The target is an EfeO-type cupredoxin-like domain-containing protein from Euryarchaeota.

Target sequence: MTPDTAAAQAARSVTINIVAVDMAFDTDTITVPAGAEVTINLDNQDDSVPHNVSFYTDSSAARAIFIGDLITGPDKVTQTFTAPAEPGTYFFQCDVHPFMSGAFIVE

Starting nanobody, numbered sequentially along the chain: QVQLVESGGGLVQAGGSLRLSCAASGSIIGGNVNGWYRQAPGKQRELVAAILIDGSTWYADSVKGRFTLSRDNAKNTVYLQMNSLKPEDTAVYYCNVVNGSDYWGQGTQVTVSS

In silico complex, binder last:
Amino acid sequence: MTPDTAAAQAARSVTINIVAVDMAFDTDTITVPAGAEVTINLDNQDDSVPHNVSFYTDSSAARAIFIGDLITGPDKVTQTFTAPAEPGTYFFQCDVHPFMSGAFIVE
Amino acid sequence: QVQLVESGGGLVQAGGSLRLSCAASGSIIGGNVNGWYRQAPGKQRELVAAILIDGSTWYADSVKGRFTLSRDNAKNTVYLQMNSLKPEDTAVYYCNVVNGSDYWGQGTQVTVSS
């Protein structure tokens, strides 16, 4: 297997659907391929409450991978970003409700 | 331990302005999410303004165009400039910082008389 073949296989797209309701996400884990183009569909079902989904290198939330738009529910937003090239366990949260968080697994 | 102290509240007539300040005891204002919440008597606490790590801002529809959030990282302080105040803005205002965890001030009272 050549380096060109491995690089070509890393160019992938994935769609992640996530729901915010009752001050919680419907999952504590988001799993994507390394280097993938990630489409996040956030469905905020909390009436008059803003939520977003942002992705960070770890739970300190000091280094952002992607910062999602805040939207006030009920509403939906679709956003895209590129996942890290290095496999590992990363972090996601609602930026204004940090107890709404989970693992962002890149494999 | 991080402490947040709000100031600048008070009594003001409708149409007036107030500037709220939130001073942090540690260097946690810059590079973090900062928010202002308010709670009126008998109502739930609501987010009125926020600034995210990338500096983007969000405002509730009820205050958009009237309130402006800003921060001064050197002074470790976040501000809420409140213009064109209405009696409906009467509430206790709370400063919030999110840094993996939630940090809250004790609040400052804003009372807008008609």

All structures and binding outcomes here are computational predictions, and none has been measured.

The first variant changes the binder's Val33 to Phe in CDR1 and Ser101 to Tyr in CDR3. Val33 rests against target Asp95, while Ser101 only grazes target Pro98. The pair is predicted to be strongly deleterious. Phe33 reaches target Asp95 and Val96, but Tyr101 finds no steady partner. Binder Tyr37 also loses its hydrogen bond to the target's Val96 backbone, and binder Asp102 leaves target Pro98, suggesting that the added bulk displaces neighboring contacts.

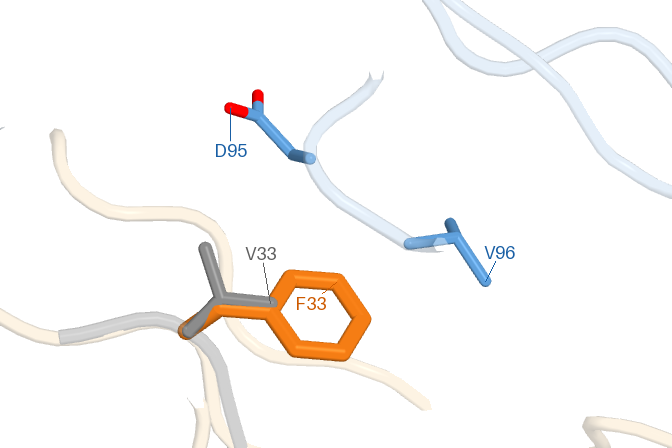
Val33 to Phe beside Asp95 and Val96, with the old side chain gray, the new one orange and target residues blue. Throughout, dashed lines are the polar contacts of just the one model drawn; a bond that most other predictions lack is treated as absent in the text.

Next come Ile53 to Phe in CDR2 and Val98 to Leu in CDR3. Ile53 lies against target Tyr56 and Ile67, and Val98 against target Pro98. By the model, this variant is far less likely to bind. Phe53 trades target Tyr56 for Ala64, and Leu98 spreads across target Asp95, Val96 and Pro98, while binder Asp102 loses its contact. Touching more of the target need not mean fitting it better.

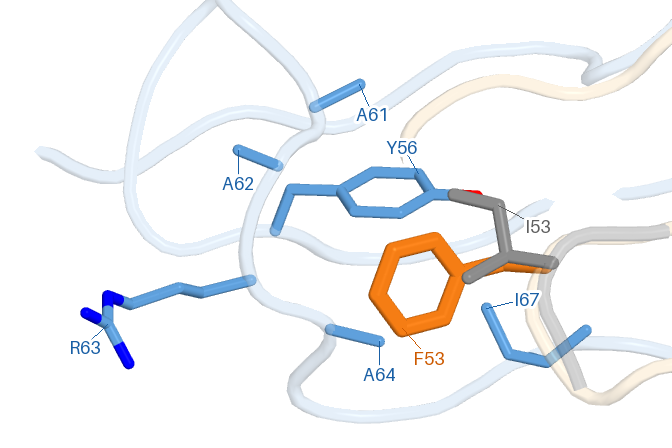
Ile53 to Phe, with target Tyr56, Ala64 and Ile67.

Ile53 to Tyr is paired with Trp58 to Leu, also in CDR2, where the indole covers target Pro50 and Leu70. The predicted effect is severely deleterious. The model cannot place the binder with confidence, so there are no new contacts to read. Losing the broad indole face is one plausible cause.

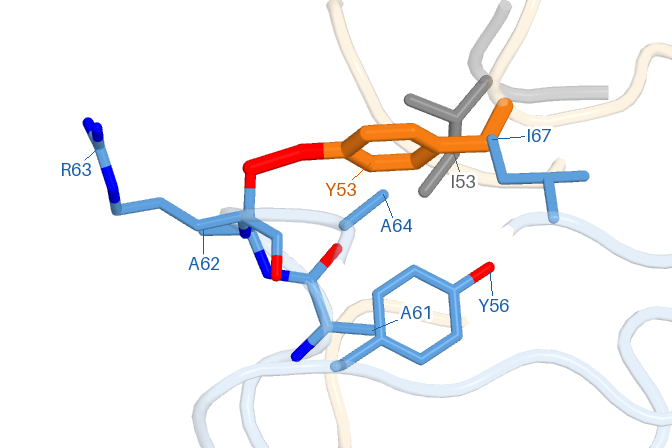
Ile53 to Tyr, with target Tyr56, Arg63 and Ile67.

Another variant combines Leu52 to Lys with Ile53 to Trp. These CDR2 neighbors share target Ile67, and Leu52 also meets target Leu70. Binding becomes much less likely in the model, and no reliable pose emerges. Lysine would bring a charge to a hydrophobic patch, and tryptophan may crowd it.

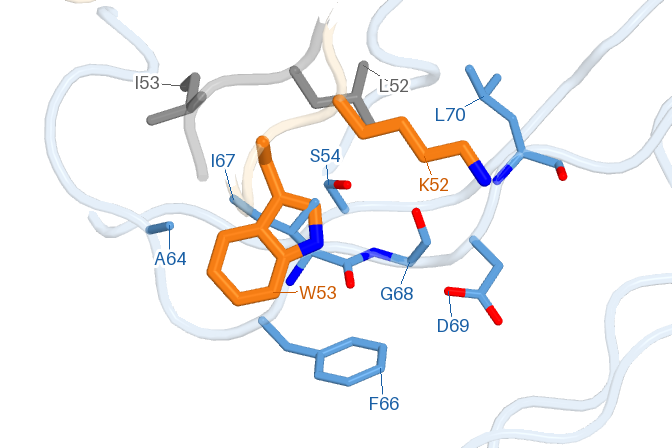
Leu52 to Lys and Ile53 to Trp, overlaid on the parent pose near target Ile67 and Leu70.

Ile53 to Tyr returns, now with Ala50 to Leu at a CDR2 position that lightly brushes target Leu70 and Val96. This combination is predicted to be highly deleterious, and its placement is uncertain. Both variants carrying Tyr53 fare badly, which casts suspicion on that ring without isolating it.

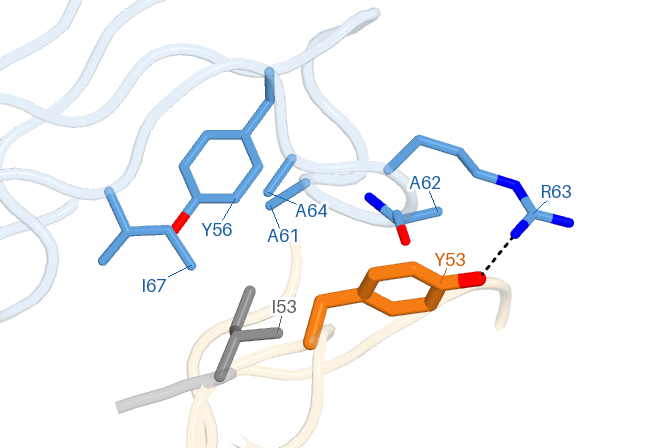
Ile53 to Tyr, with target Tyr56, Ala64 and Ile67.

In CDR3, Val98 to Ile accompanies Asp102 to Glu. Both original residues touch target Pro98. The pair is predicted to be beneficial and becomes the parent sequence. Ile98 keeps that proline and adds target Val96, while Glu102 stays on the proline. Isoleucine retains valine's beta branch and adds one carbon, which may fill space along this target loop, though the longer acid could also contribute.

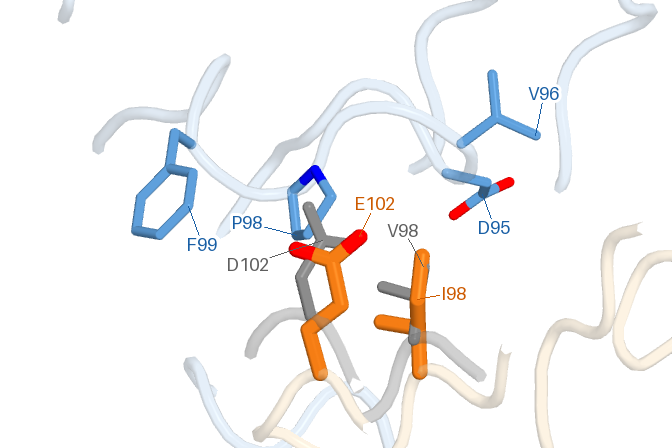
Val98 to Ile and Asp102 to Glu, with target Val96 and Pro98.

From this parent, Val33 to Asn and Glu102 to Leu alter the residues lying on target Asp95 and Pro98, respectively. The model finds the result much less likely to bind and gives no dependable pose. Asparagine might seem a natural partner for aspartate, but a polar amide can be costly where a small hydrophobic group was packed. The part played by Leu102 is unresolved.

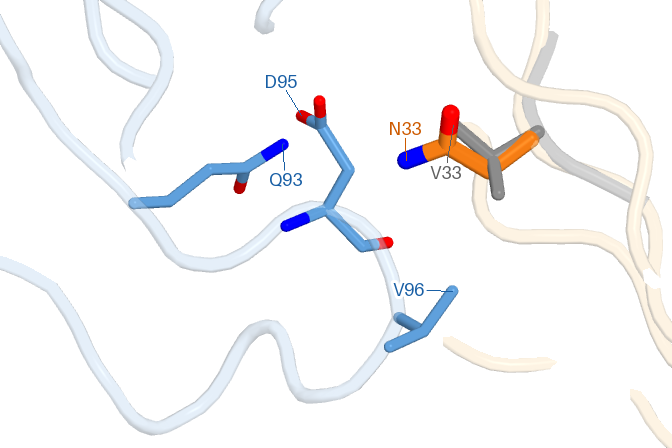
Val33 to Asn, overlaid on the parent pose near target Asp95 and Val96.

Leu52 to Tyr and Ile98 to Pro change two hydrophobic contacts, one with target Ile67 and Leu70, the other with target Val96 and Pro98. A large deleterious effect is predicted, with no trustworthy arrangement of the complex. Tyrosine may bury an unpaired hydroxyl, and proline may distort the CDR3 backbone.

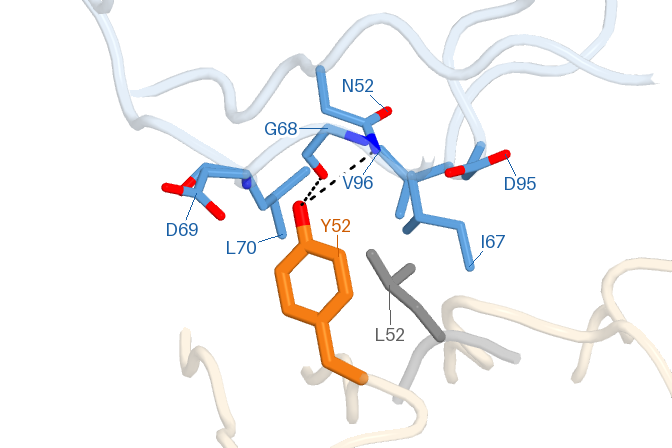
Leu52 to Tyr, with target Ile67, Leu70 and Asp95.

The next changes are Leu52 to Glu, on the same target Ile67 and Leu70 patch, and Gly100 to Arg, at a CDR3 position that skims target Ser60. Predicted binding is far less likely, and the pose is unresolved. A carboxylate would be poorly solvated against those aliphatic side chains, and replacing glycine may also strain the loop.

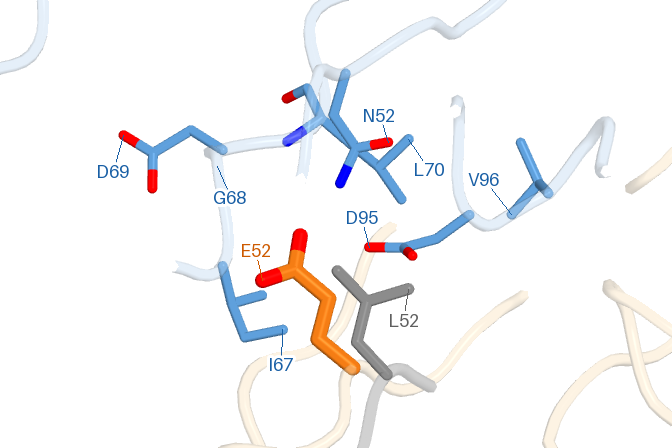
Leu52 to Glu, overlaid on the parent pose near target Ile67, Leu70 and Asp95.

Trp58 to Tyr comes with the reversal Glu102 to Asp. In the parent, Trp58 covers target Pro50 and Leu70 and hydrogen-bonds to target Thr72, while Glu102 touches target Pro98. These conservative changes are predicted to be strongly deleterious. Tyr58 keeps the leucine contact and the hydrogen bond but loses target Pro50, and Asp102 has no stable contact. The smaller ring apparently cannot span the same surface, although the shorter acid may share the cost.

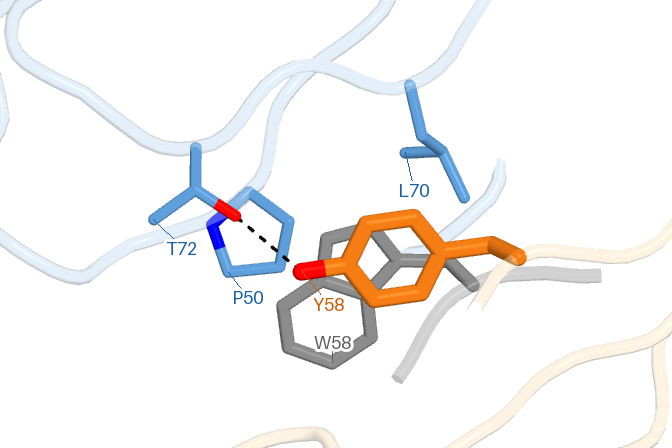
Trp58 to Tyr, with target Pro50, Leu70 and Thr72.

Now consider Ile53 to Leu with Ile98 to Tyr. In this parent, Ile53 leans on target Tyr56, and Ile98 on target Val96 and Pro98. The variant is less likely to bind, by the model. Leu53 touches target Tyr56, Ala64 and Ile67, Tyr98 exchanges target Val96 for Gln93, and binder Gly100 gains a backbone hydrogen bond with target Ser60. The contacts do not clearly explain the decline, though leaving the valine may matter.

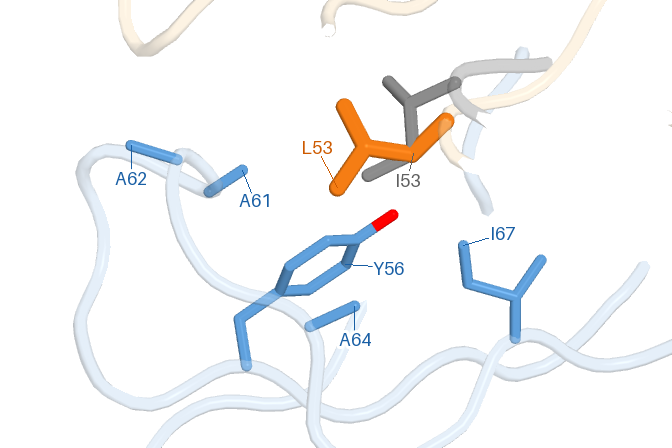
Ile53 to Leu, with target Tyr56, Ala64 and Ile67.

Leu52 to Ser and Asp54 to Phe both alter CDR2 residues that contact target Ile67. The prediction is sharply deleterious, and the binder has no well-defined position. Serine probably leaves target Ile67 and Leu70 poorly covered, and a ring two positions along evidently does not compensate.

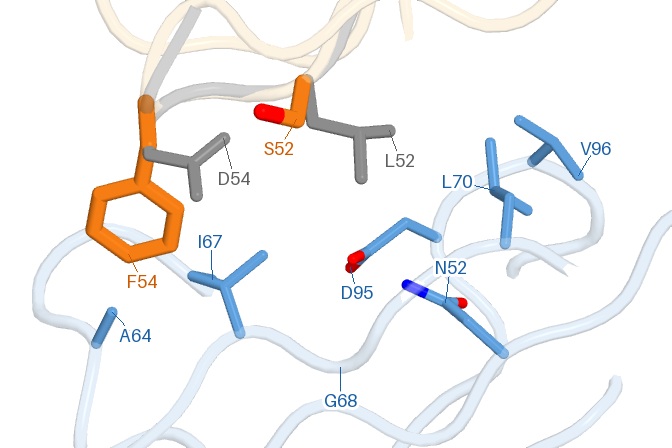
Leu52 to Ser and Asp54 to Phe, overlaid on the parent pose near target Ile67 and Leu70.

Asp54 to Asn is tried with Gly55 to Asp. Asp54 sits against target Ile67, whereas Gly55 has no regular partner. By the model, this variant is more likely to bind, and it becomes the parent sequence. Asn54 keeps the same contact and Asp55 makes no steady one, so the contacts offer no explanation. Moving the charge away from the target's isoleucine may help.

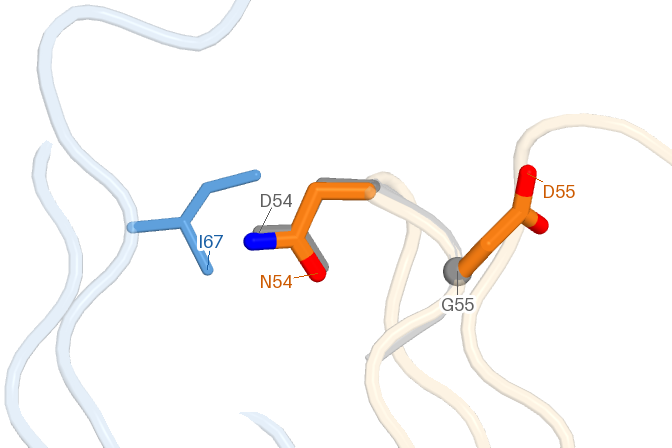
Asp54 to Asn and Gly55 to Asp, with target Ile67.

The following variant makes Asn32 to Gly in CDR1 and Ile53 to Arg. Asn32 has no consistent contact, and Ile53 now rests on target Ile67. The changes are predicted to be beneficial, and both pass into the parent sequence. Arg53 lies against target Tyr56, hydrogen-bonds to it and forms a salt bridge with target Asp95, although binder Glu102 loses its contact with target Pro98. Arginine's long chain and charged tip seem suited to this mixed aromatic and acidic site. Gly32 makes no steady contact but could help by loosening its loop.

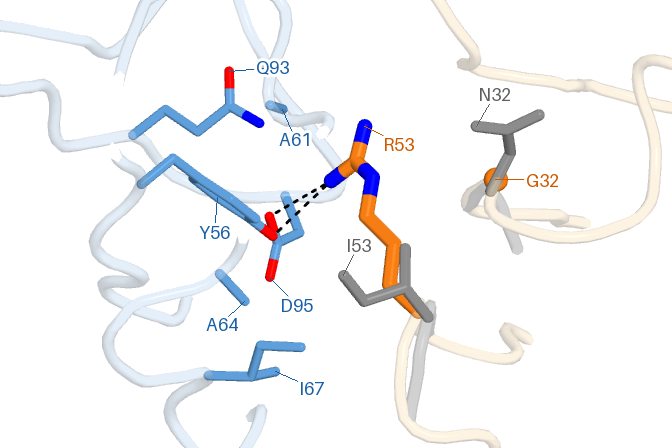
Ile53 to Arg and Asn32 to Gly, with target Tyr56, Ile67 and Asp95.

Leu52 to Phe with Arg53 to Leu alters the packing on target Ile67 and Leu70 and removes the polar links to target Tyr56 and Asp95. The pair is predicted to be about neutral, and the parent is retained. Phe52 keeps both hydrophobic partners and reaches target Asp95, Leu53 shifts to target Arg63 and Ala64, and binder Trp58 loses its hydrogen bond to target Thr72. Added packing may offset the lost bonds, so the salt bridge appears dispensable in this setting.

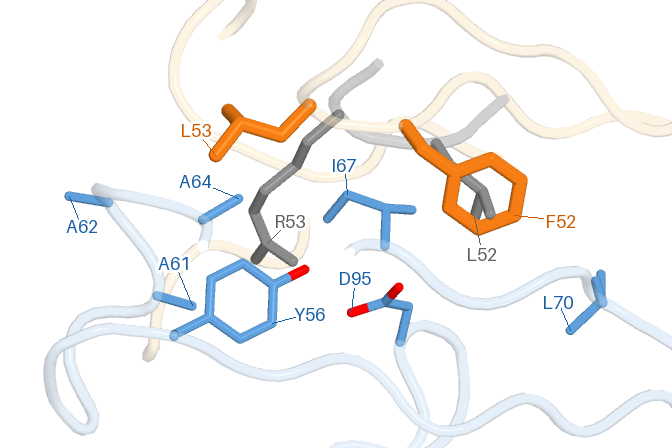
Arg53 to Leu and Leu52 to Phe, with target Tyr56, Ala64, Ile67, Leu70 and Asp95.

Arg53 to Gly and Ile98 to Asp replace the side chain linking target Tyr56 and Asp95 and the one covering target Val96 and Pro98. The model makes this variant much less likely to bind. Gly53 only brushes target Ile67, and Asp98 keeps the proline but loses the valine. Removing contacts at both sites, while putting a charge beside a nonpolar loop, probably accounts for the drop.

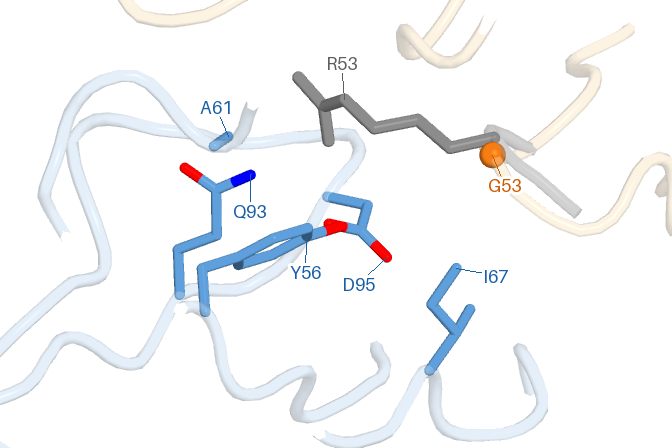
Arg53 to Gly, with target Tyr56, Ile67 and Asp95.

The best design overall carries Asn32 to Gly, Ile53 to Arg, Asp54 to Asn, Gly55 to Asp, Val98 to Ile and Asp102 to Glu. By the model, it is far more likely to bind than the starting nanobody, and its interface is predicted with confidence.

Final sequence: QVQLVESGGGLVQAGGSLRLSCAASGSIIGGGVNGWYRQAPGKQRELVAAILRNDSTWYADSVKGRFTLSRDNAKNTVYLQMNSLKPEDTAVYYCNVINGSEYWGQGTQVTVSS

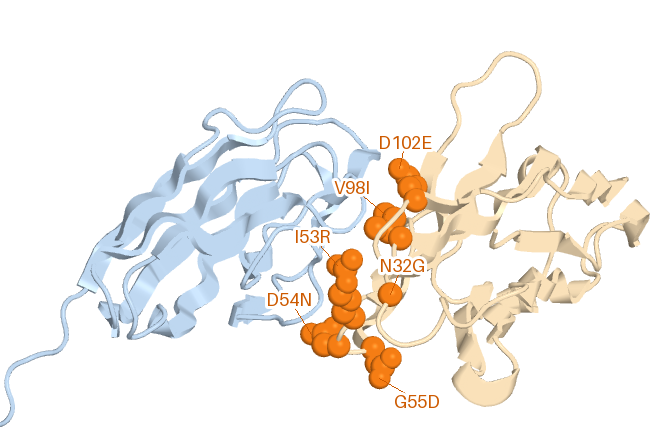
The final complex, with the target pale blue, the binder pale orange and the changed side chains as orange spheres.

The predictions favor a largely hydrophobic interface with a few well-placed polar bonds. Target Ile67 and Leu70 call for leucine, or possibly phenylalanine, at binder position 52, with a neutral Asn54 alongside. Binder Trp58 spans target Pro50 and Leu70 and bonds to target Thr72. The target loop from Asp95 to Pro98 suits compact, branched residues, Val33 and Ile98, supported by the framework, where Leu47 meets target Pro50 and Val96 and Tyr37 bonds to the Val96 backbone. At binder position 53, arginine is favored for reaching target Tyr56 and Asp95.

Because the changes come in pairs, the cautions are inferences. The predictions disfavor charged or hydroxyl-bearing residues at binder position 52, aromatic rings or glycine at 53, smaller side chains at 58, and phenylalanine or asparagine at 33. At 98, they favor isoleucine over leucine, tyrosine, proline or aspartate.